# A nanobody against a gammaproteobacterial stress protein

A phenylalanine on one strand of the target, a stress protein from Gammaproteobacteria, is the meeting point for two nanobody loops. Nearby helices complete the site. All structures and binding effects here are computed estimates that have not been tested by experiment.

Target sequence: MIKHVVLLNWKADVTPSQVEAVSAAFDALRQEIPEIVSYTFGPDAGIYRGNADYALIAEFRTEADLQAYVKHPRHQALMAEVTGPIMASFQSIQFKEGG

Starting nanobody: AVQLQASGGGFVQPGGSLRLSCAASGFTSSLSAMGWFRQAPGKEREFVSAILLDYGVTYYADSVKGRFTISRDNSKNTVYLQMNSLRAEDTATYYCAATTRYSPYDADKYDYWGQGTQVTVSS

Folding the sequences together gives this model.
Amino acid sequence: MIKHVVLLNWKADVTPSQVEAVSAAFDALRQEIPEIVSYTFGPDAGIYRGNADYALIAEFRTEADLQAYVKHPRHQALMAEVTGPIMASFQSIQFKEGG
Amino acid sequence: AVQLQASGGGFVQPGGSLRLSCAASGFTSSLSAMGWFRQAPGKEREFVSAILLDYGVTYYADSVKGRFTISRDNSKNTVYLQMNSLRAEDTATYYCAATTRYSPYDADKYDYWGQGTQVTVSS
């Protein structure tokens, strides 16, 4: 299993409604890309200062499945059209579970 | 270190087109994004466009969306900016920049900068 973890930071003027639209887009994407084993996402809970604004955690069986996800037209469109207009930055990590 | 070589600037009439190139050399495997910024005399540097090198996703300033297209070659070491339907307000020095971070819009997060190439749009 490969875990793909993304932390996103929004632009200063982003509203809760825009963040809800991001979550809806991720929900829809989960149903369109069969390579996704699990897909969990949401805004930061506000427990600690200095955190990222939003996280996405995805699982894939293989590196090839992760690459298919990254290149998938619906994922590309989501990055360009949904998160891109409101995102300031992101960071990501991929690690192997049990590996 | 990474070195950036920009080219392709020039003089063009309004409505014309130019294509800028930026070639990266050195330790390019750590780069996450490349992009273009511009600065007119007496103005602050502003974001034009960026591409995430591994992801292929592109970003544009609102003022250039639909007119400019950023792309990369297969090696991911050269990016291009195709500039169509040029306007007088596009006149500026255009700078290629590169970063190891996924912060496509923020000039302060770009660690490597080219020398700039002049674009002049005038009748």

Numbering runs sequentially along each chain and follows no antibody scheme. The phenylalanine is target F90, touched by binder L52 and Y55 from the CDR2 loop and Y102 from CDR3. Every substitution is in the binder, and each candidate is made from, and compared with, the best design so far.

## The loops around target F90

Binder Y102 rests against target F90, and their backbones share a hydrogen bond. In CDR2, G56 grazes target Q76 and Y59 lies against G84. Does G56K+Y59V+Y102V cost us anything in binding?

Prediction: Yes, a great deal, and the starting design stays. The candidate has no reliable pose. Removing two aromatic rings may strip away packing, but the added lysine could also contribute.

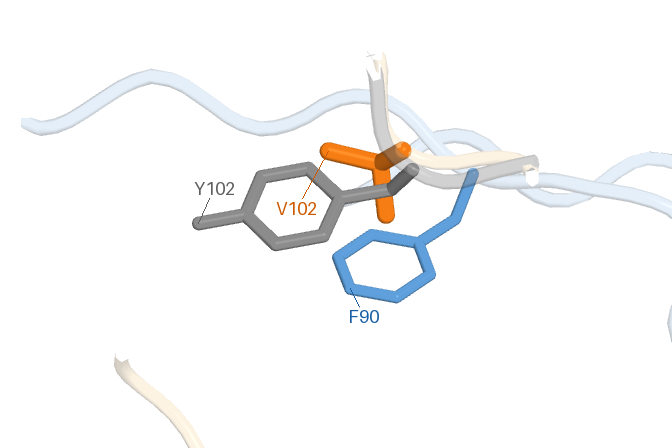
Y102V is overlaid on the earlier design's pose beside target F90, with the old side chain gray, the new one orange and the target blue. Here and below, any dashes link polar atoms that lie close in one sampled model; the discussion ignores those that don't recur across predictions.

Binder S32 in CDR1 and T99 in CDR3 make no lasting target contact, while S103 brushes target A88 and S89. What does S32A+T99A+S103V do to affinity?

Prediction: It raises it, and all three substitutions carry forward. Their own contacts are unchanged. Elsewhere, binder Y55 reaches target H75, R101 hydrogen-bonds to Q91 and P104 meets G84, although Y105 loses its bond to the G84 backbone. The benefit may come indirectly, through loop positioning.

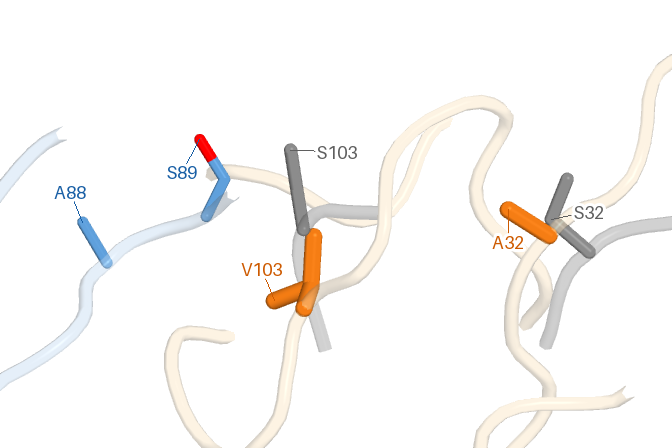
S103V and S32A are shown with target A88 and S89.

## CDR3 along the target strand

Binder Y102 leans on target F90, and V103 skims A88 and S89. Does Y102F+V103G undermine what the best design so far does well?

Prediction: Yes, severely. F102 keeps both the packing and the backbone bond, and G103 still skims the strand, but binder Y105 leaves target G84. The missing hydroxyl or a more flexible loop could be responsible.

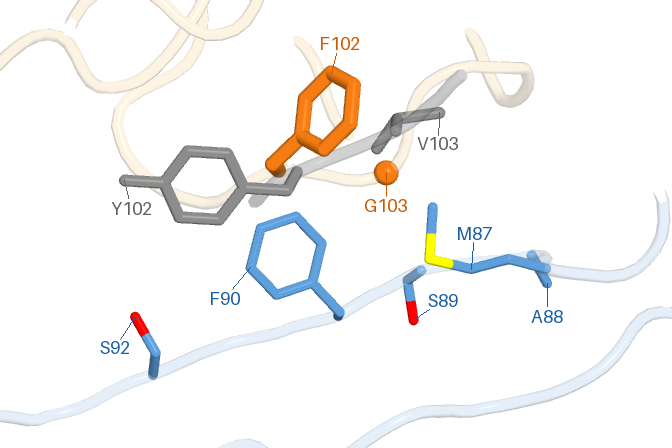
Y102F and V103G appear beside target M87, A88, S89, F90 and S92.

Binder D106 in CDR3 has no steady partner on the target, whereas Y102 pairs with F90. Could Y102F+D106T cost the binder some of its grip?

Prediction: Yes, the grip loosens greatly, and no dependable pose emerges. A second loss involving Y102F suggests that the tyrosine hydroxyl matters, though neither candidate isolates it.

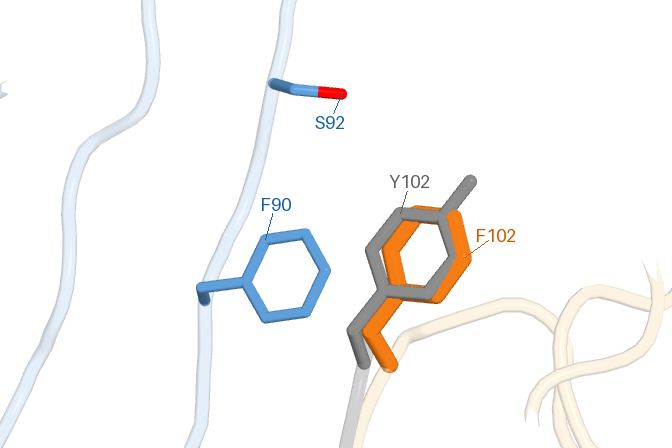
Y102F is shown with target F90 and S92.

Binder V57 in CDR2 sits against M79 and A80 on a target helix, while Y102 meets F90. Following V57Q+Y102D, how does the binder compare with the best design so far?

Prediction: It binds far worse, and its placement is uncertain. Putting polar glutamine and charged aspartate against largely nonpolar surfaces plausibly carries a cost for shedding water.

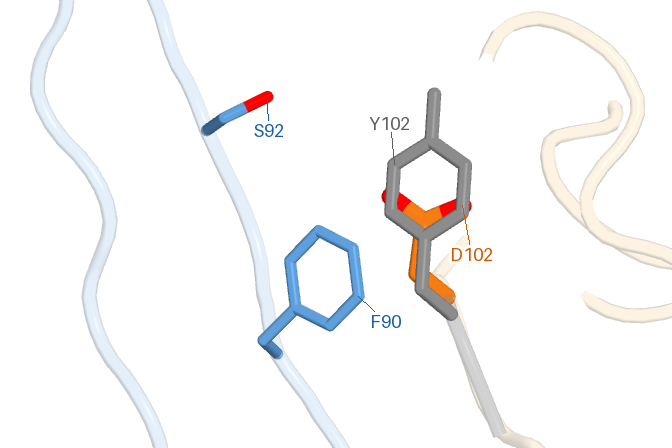
Y102D appears near target F90 and S92.

In CDR3, Y102 contacts target F90, V103 lightly touches A88 and S89, and Y105 rests on G84. Does Y102T+V103T+Y105S cost us any binding?

Prediction: Yes, binding weakens. T102 retains both kinds of contact with target F90, T103 hydrogen-bonds to the A88 backbone and presses on S89, and S105 bonds to K11. Binder Y55 loses target H75. The new polar contacts may not repay the loss of two large rings.

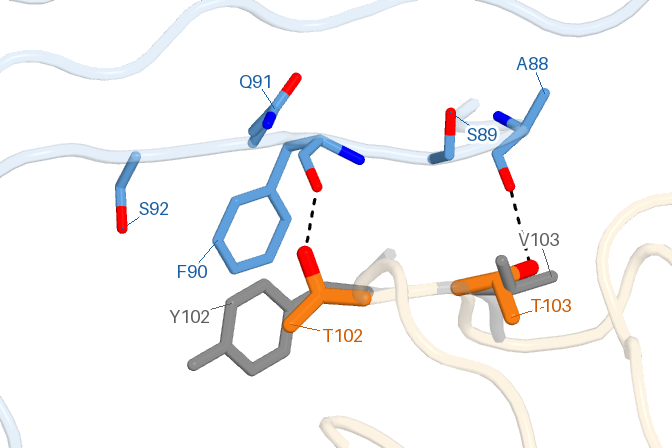
Y102T and V103T are drawn along target A88 through S92.

Binder R101 in CDR3 lies against target Q91 and hydrogen-bonds to it, while V103 only grazes A88 and S89. What does R101S+V103M do to affinity?

Prediction: It reduces it sharply. M103 settles against target S89, but S101 has no steady contact. Binder Y59 also loses packing with target M79 and A80, and P104 with G84. Losing the arginine, adding bulk at 103, or both may shift the loops.

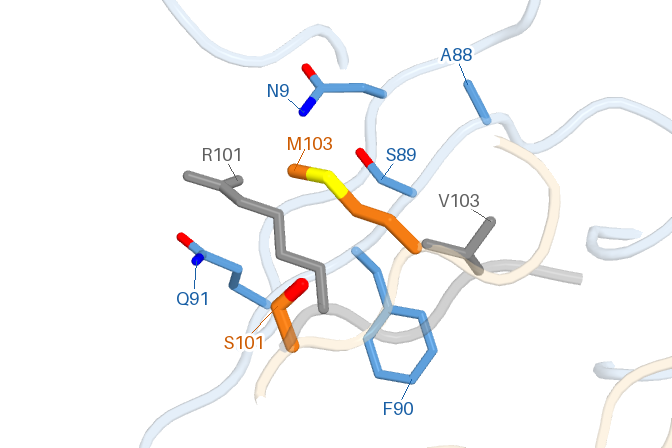
R101S and V103M are shown with target N9 and A88 through Q91.

## Between the target helix and strand

Binder V57 covers target M79 and A80 on the helix, and Y102 adjoins F90 on the strand. Does V57Q+Y102W undermine the best design so far?

Prediction: Yes, badly, leaving no trustworthy pose. Tryptophan is aromatic but may be too large here. V57Q, now present in two large losses, could equally be the cause.

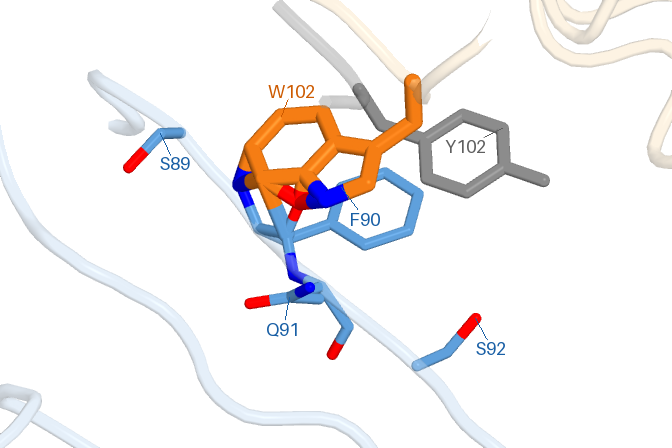
Y102W appears beside target S89, F90, Q91 and S92.

Binder Y59 now hydrogen-bonds to the backbone of target M79 and lies across M79, A80 and G84, with Y102 still on F90. Could Y59H+Y102R cost the binder some grip?

Prediction: Yes, it loses much of its grip and cannot be placed with confidence. A smaller ring at the helix and a positive charge beside target F90 may each fit poorly.

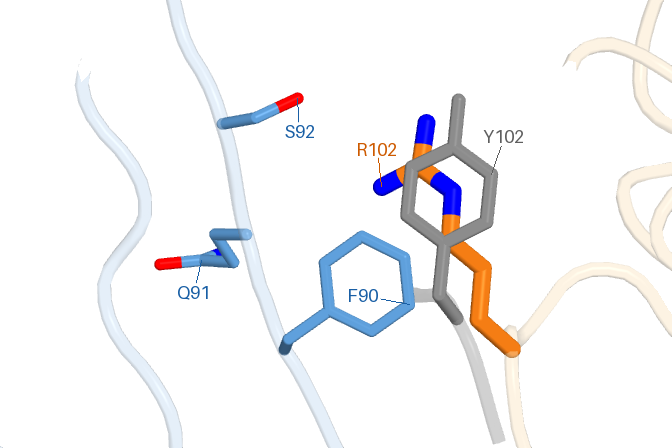
Y102R is shown with target F90, Q91 and S92.

Binder R101 bonds to target Q91, and V103 brushes A88 and S89. Following R101Y+V103L, how does binding compare with the best design so far?

Prediction: It is far worse. Y101 touches target Q91 without the hydrogen bond, L103 packs against S89, and binder P104 loses target G84. As with R101S+V103M, closer packing at S89 seems not to offset the disruption, and the two positions' effects cannot be separated.

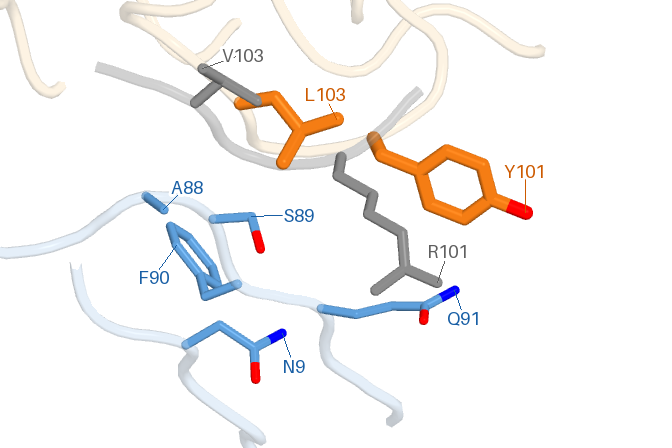
R101Y and V103L appear with target N9 and A88 through Q91.

## CDR3 near target G84 and M87

Binder Y105 rests on target G84, and V103 makes glancing contact with A88 and S89. Does V103S+Y105W cost us anything in binding?

Prediction: No, it gains binding, and both substitutions carry forward. S103 touches the strand as lightly as valine does. W105 packs against target K11 and G84 and hydrogen-bonds to the backbones of G84 and M87. Binder Y59 trades packing at target M79 and A80 for M87, and Y55 leaves H75. Tryptophan's broad ring and added bonds offer a likely explanation, though it is not tested alone.

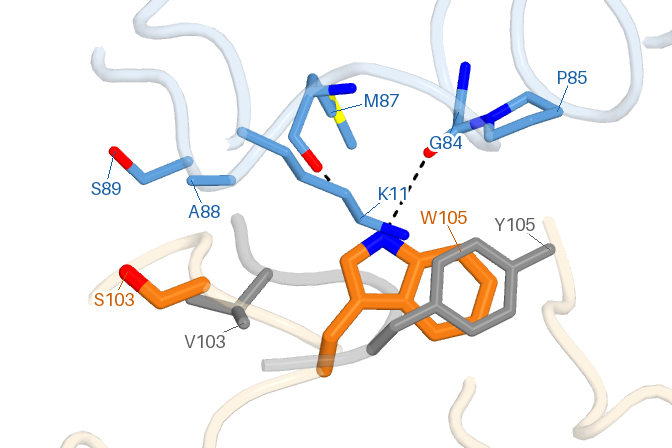
Y105W and V103S are shown with target K11, G84, P85, M87, A88 and S89.

Binder T58 in CDR2 just reaches target A80, Y102 pairs with F90, and S103 skims A88 and S89. What does T58P+Y102N+S103G do to affinity?

Prediction: It reduces it. All three positions keep their contacts, but binder Y59 and P104 lose packing with target M87, and W105 loses its bond to G84. Smaller residues at 102 and 103 may support the neighboring contacts less well.

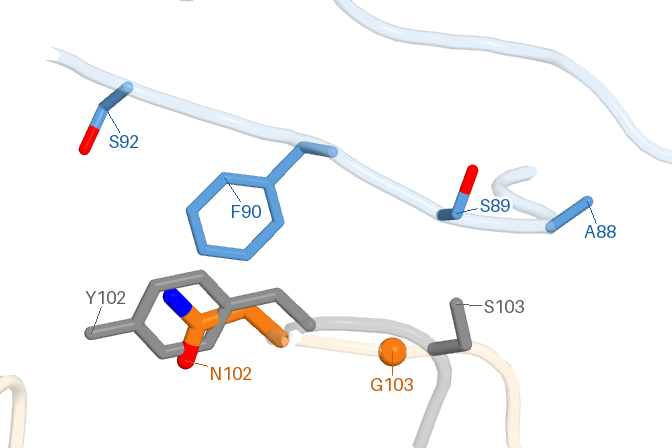
Y102N and S103G appear beside target A88, S89, F90 and S92.

## CDR2, CDR3 and the helical face

Binder Y55 nestles against target V70, M79 and F90, with a backbone hydrogen bond to Q76 and another bond to S92. G56 grazes target Q76, and R101 now lacks a steady contact. Does Y55E+G56K+R101K undermine the best design so far?

Prediction: Yes, heavily, and no reliable pose remains. Charged glutamate probably suits this nonpolar patch poorly, though either lysine could add to the loss.

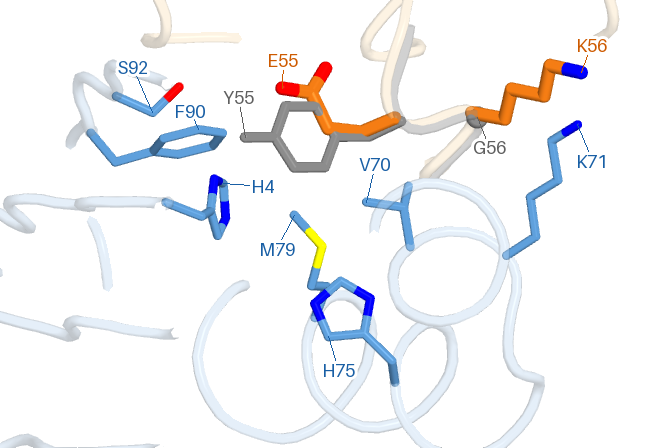
Y55E and G56K are overlaid on the earlier design's pose among target residues including V70, H75, M79, F90 and S92.

Binder W105 engages target K11, G84 and M87, while S103 brushes A88 and S89. Could S103G+W105Y cost the binder some of its grip?

Prediction: Yes, the grip loosens. G103 keeps the light contact, but Y105 retains only the packing against target G84. This supports a role for tryptophan's extra contacts, although glycine may also make the loop too mobile.

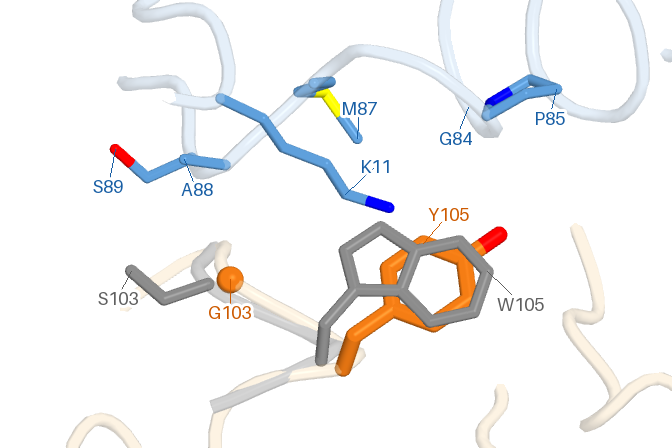
W105Y and S103G are shown with target K11, G84, P85, M87, A88 and S89.

Binder T58 scarcely touches target A80, and A99 has no lasting target contact. Following T58P+A99T, how does the binder compare with the best design so far?

Prediction: It binds better, and both substitutions carry forward. The contacts are unchanged and do not explain the gain. Proline may stiffen CDR2, or the restored threonine may support CDR3. T58P also appears in an earlier loss, so any benefit from it can be outweighed or depends on context.

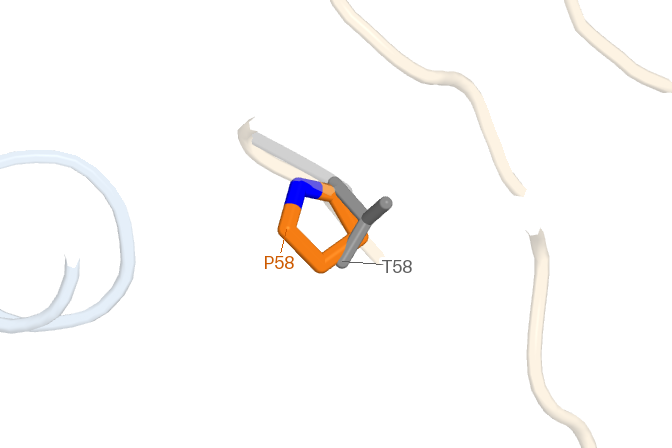
T58P is shown with no target residue close enough to draw.

Binder Y59 bonds to the backbone of target M79 and lies against G84 and M87, while G56 skims Q76. Does G56L+Y59M cost us any binding?

Prediction: Yes, binding weakens. L56 still only skims target Q76, and M59 grazes G84 and M87 without the hydrogen bond. Binder Y55 gains target H75 but loses its bond to S92, and W105 loses packing with G84. Methionine probably cannot replace tyrosine's ring and hydroxyl, and leucine may strain a turn that suits glycine.

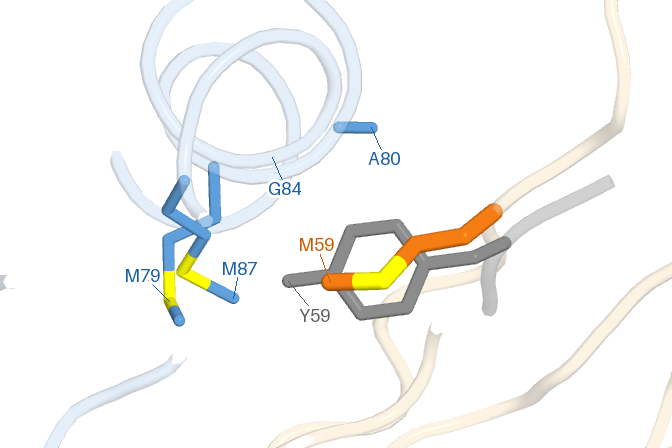
Y59M appears beside target M79, A80, G84 and M87.

## The whole interface

The best design overall is the T58P+A99T candidate: AVQLQASGGGFVQPGGSLRLSCAASGFTSSLAAMGWFRQAPGKEREFVSAILLDYGVPYYADSVKGRFTISRDNSKNTVYLQMNSLRAEDTATYYCAATTRYSPWDADKYDYWGQGTQVTVSS

With positions 99 and 103 back to their original residues, it differs from the start by S32A+T58P+Y105W. It is predicted to bind far better than the start, and its interface is modeled with confidence.

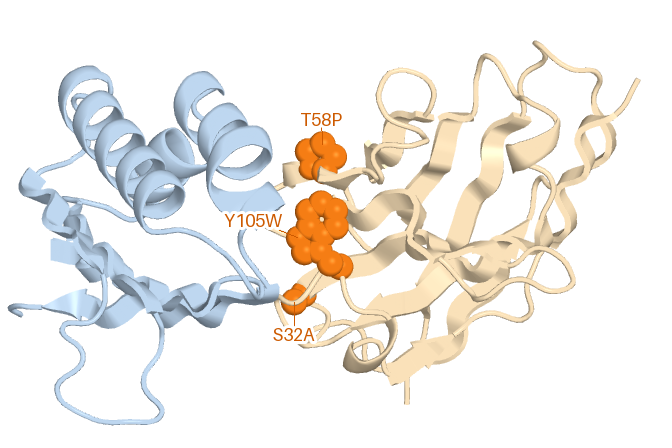
The final complex shows the target in pale blue and the binder in pale orange, with side chains that differ from the start as orange spheres.

The predictions favor aromatic side chains that combine packing with hydrogen bonds. Binder Y55 covers target V70, M79 and F90, Y59 and W105 engage the region around G84 and M87, and Y102 pairs with F90. Smaller nonpolar residues fill in around them, with binder L52 on target F90, V57 on M79 and A80, and P104 on M87.

They favor keeping tyrosine at binder 55, 59 and 102, with tryptophan at 105 and serine or valine at 103. Every candidate that replaces Y102 fares worse, even when the backbone bond survives. They also disfavor candidates that put charge against the nonpolar patch, replace G56 or V57, or place glycine or a long side chain at 103. Because the substitutions always come in groups, these preferences are inferences from combinations.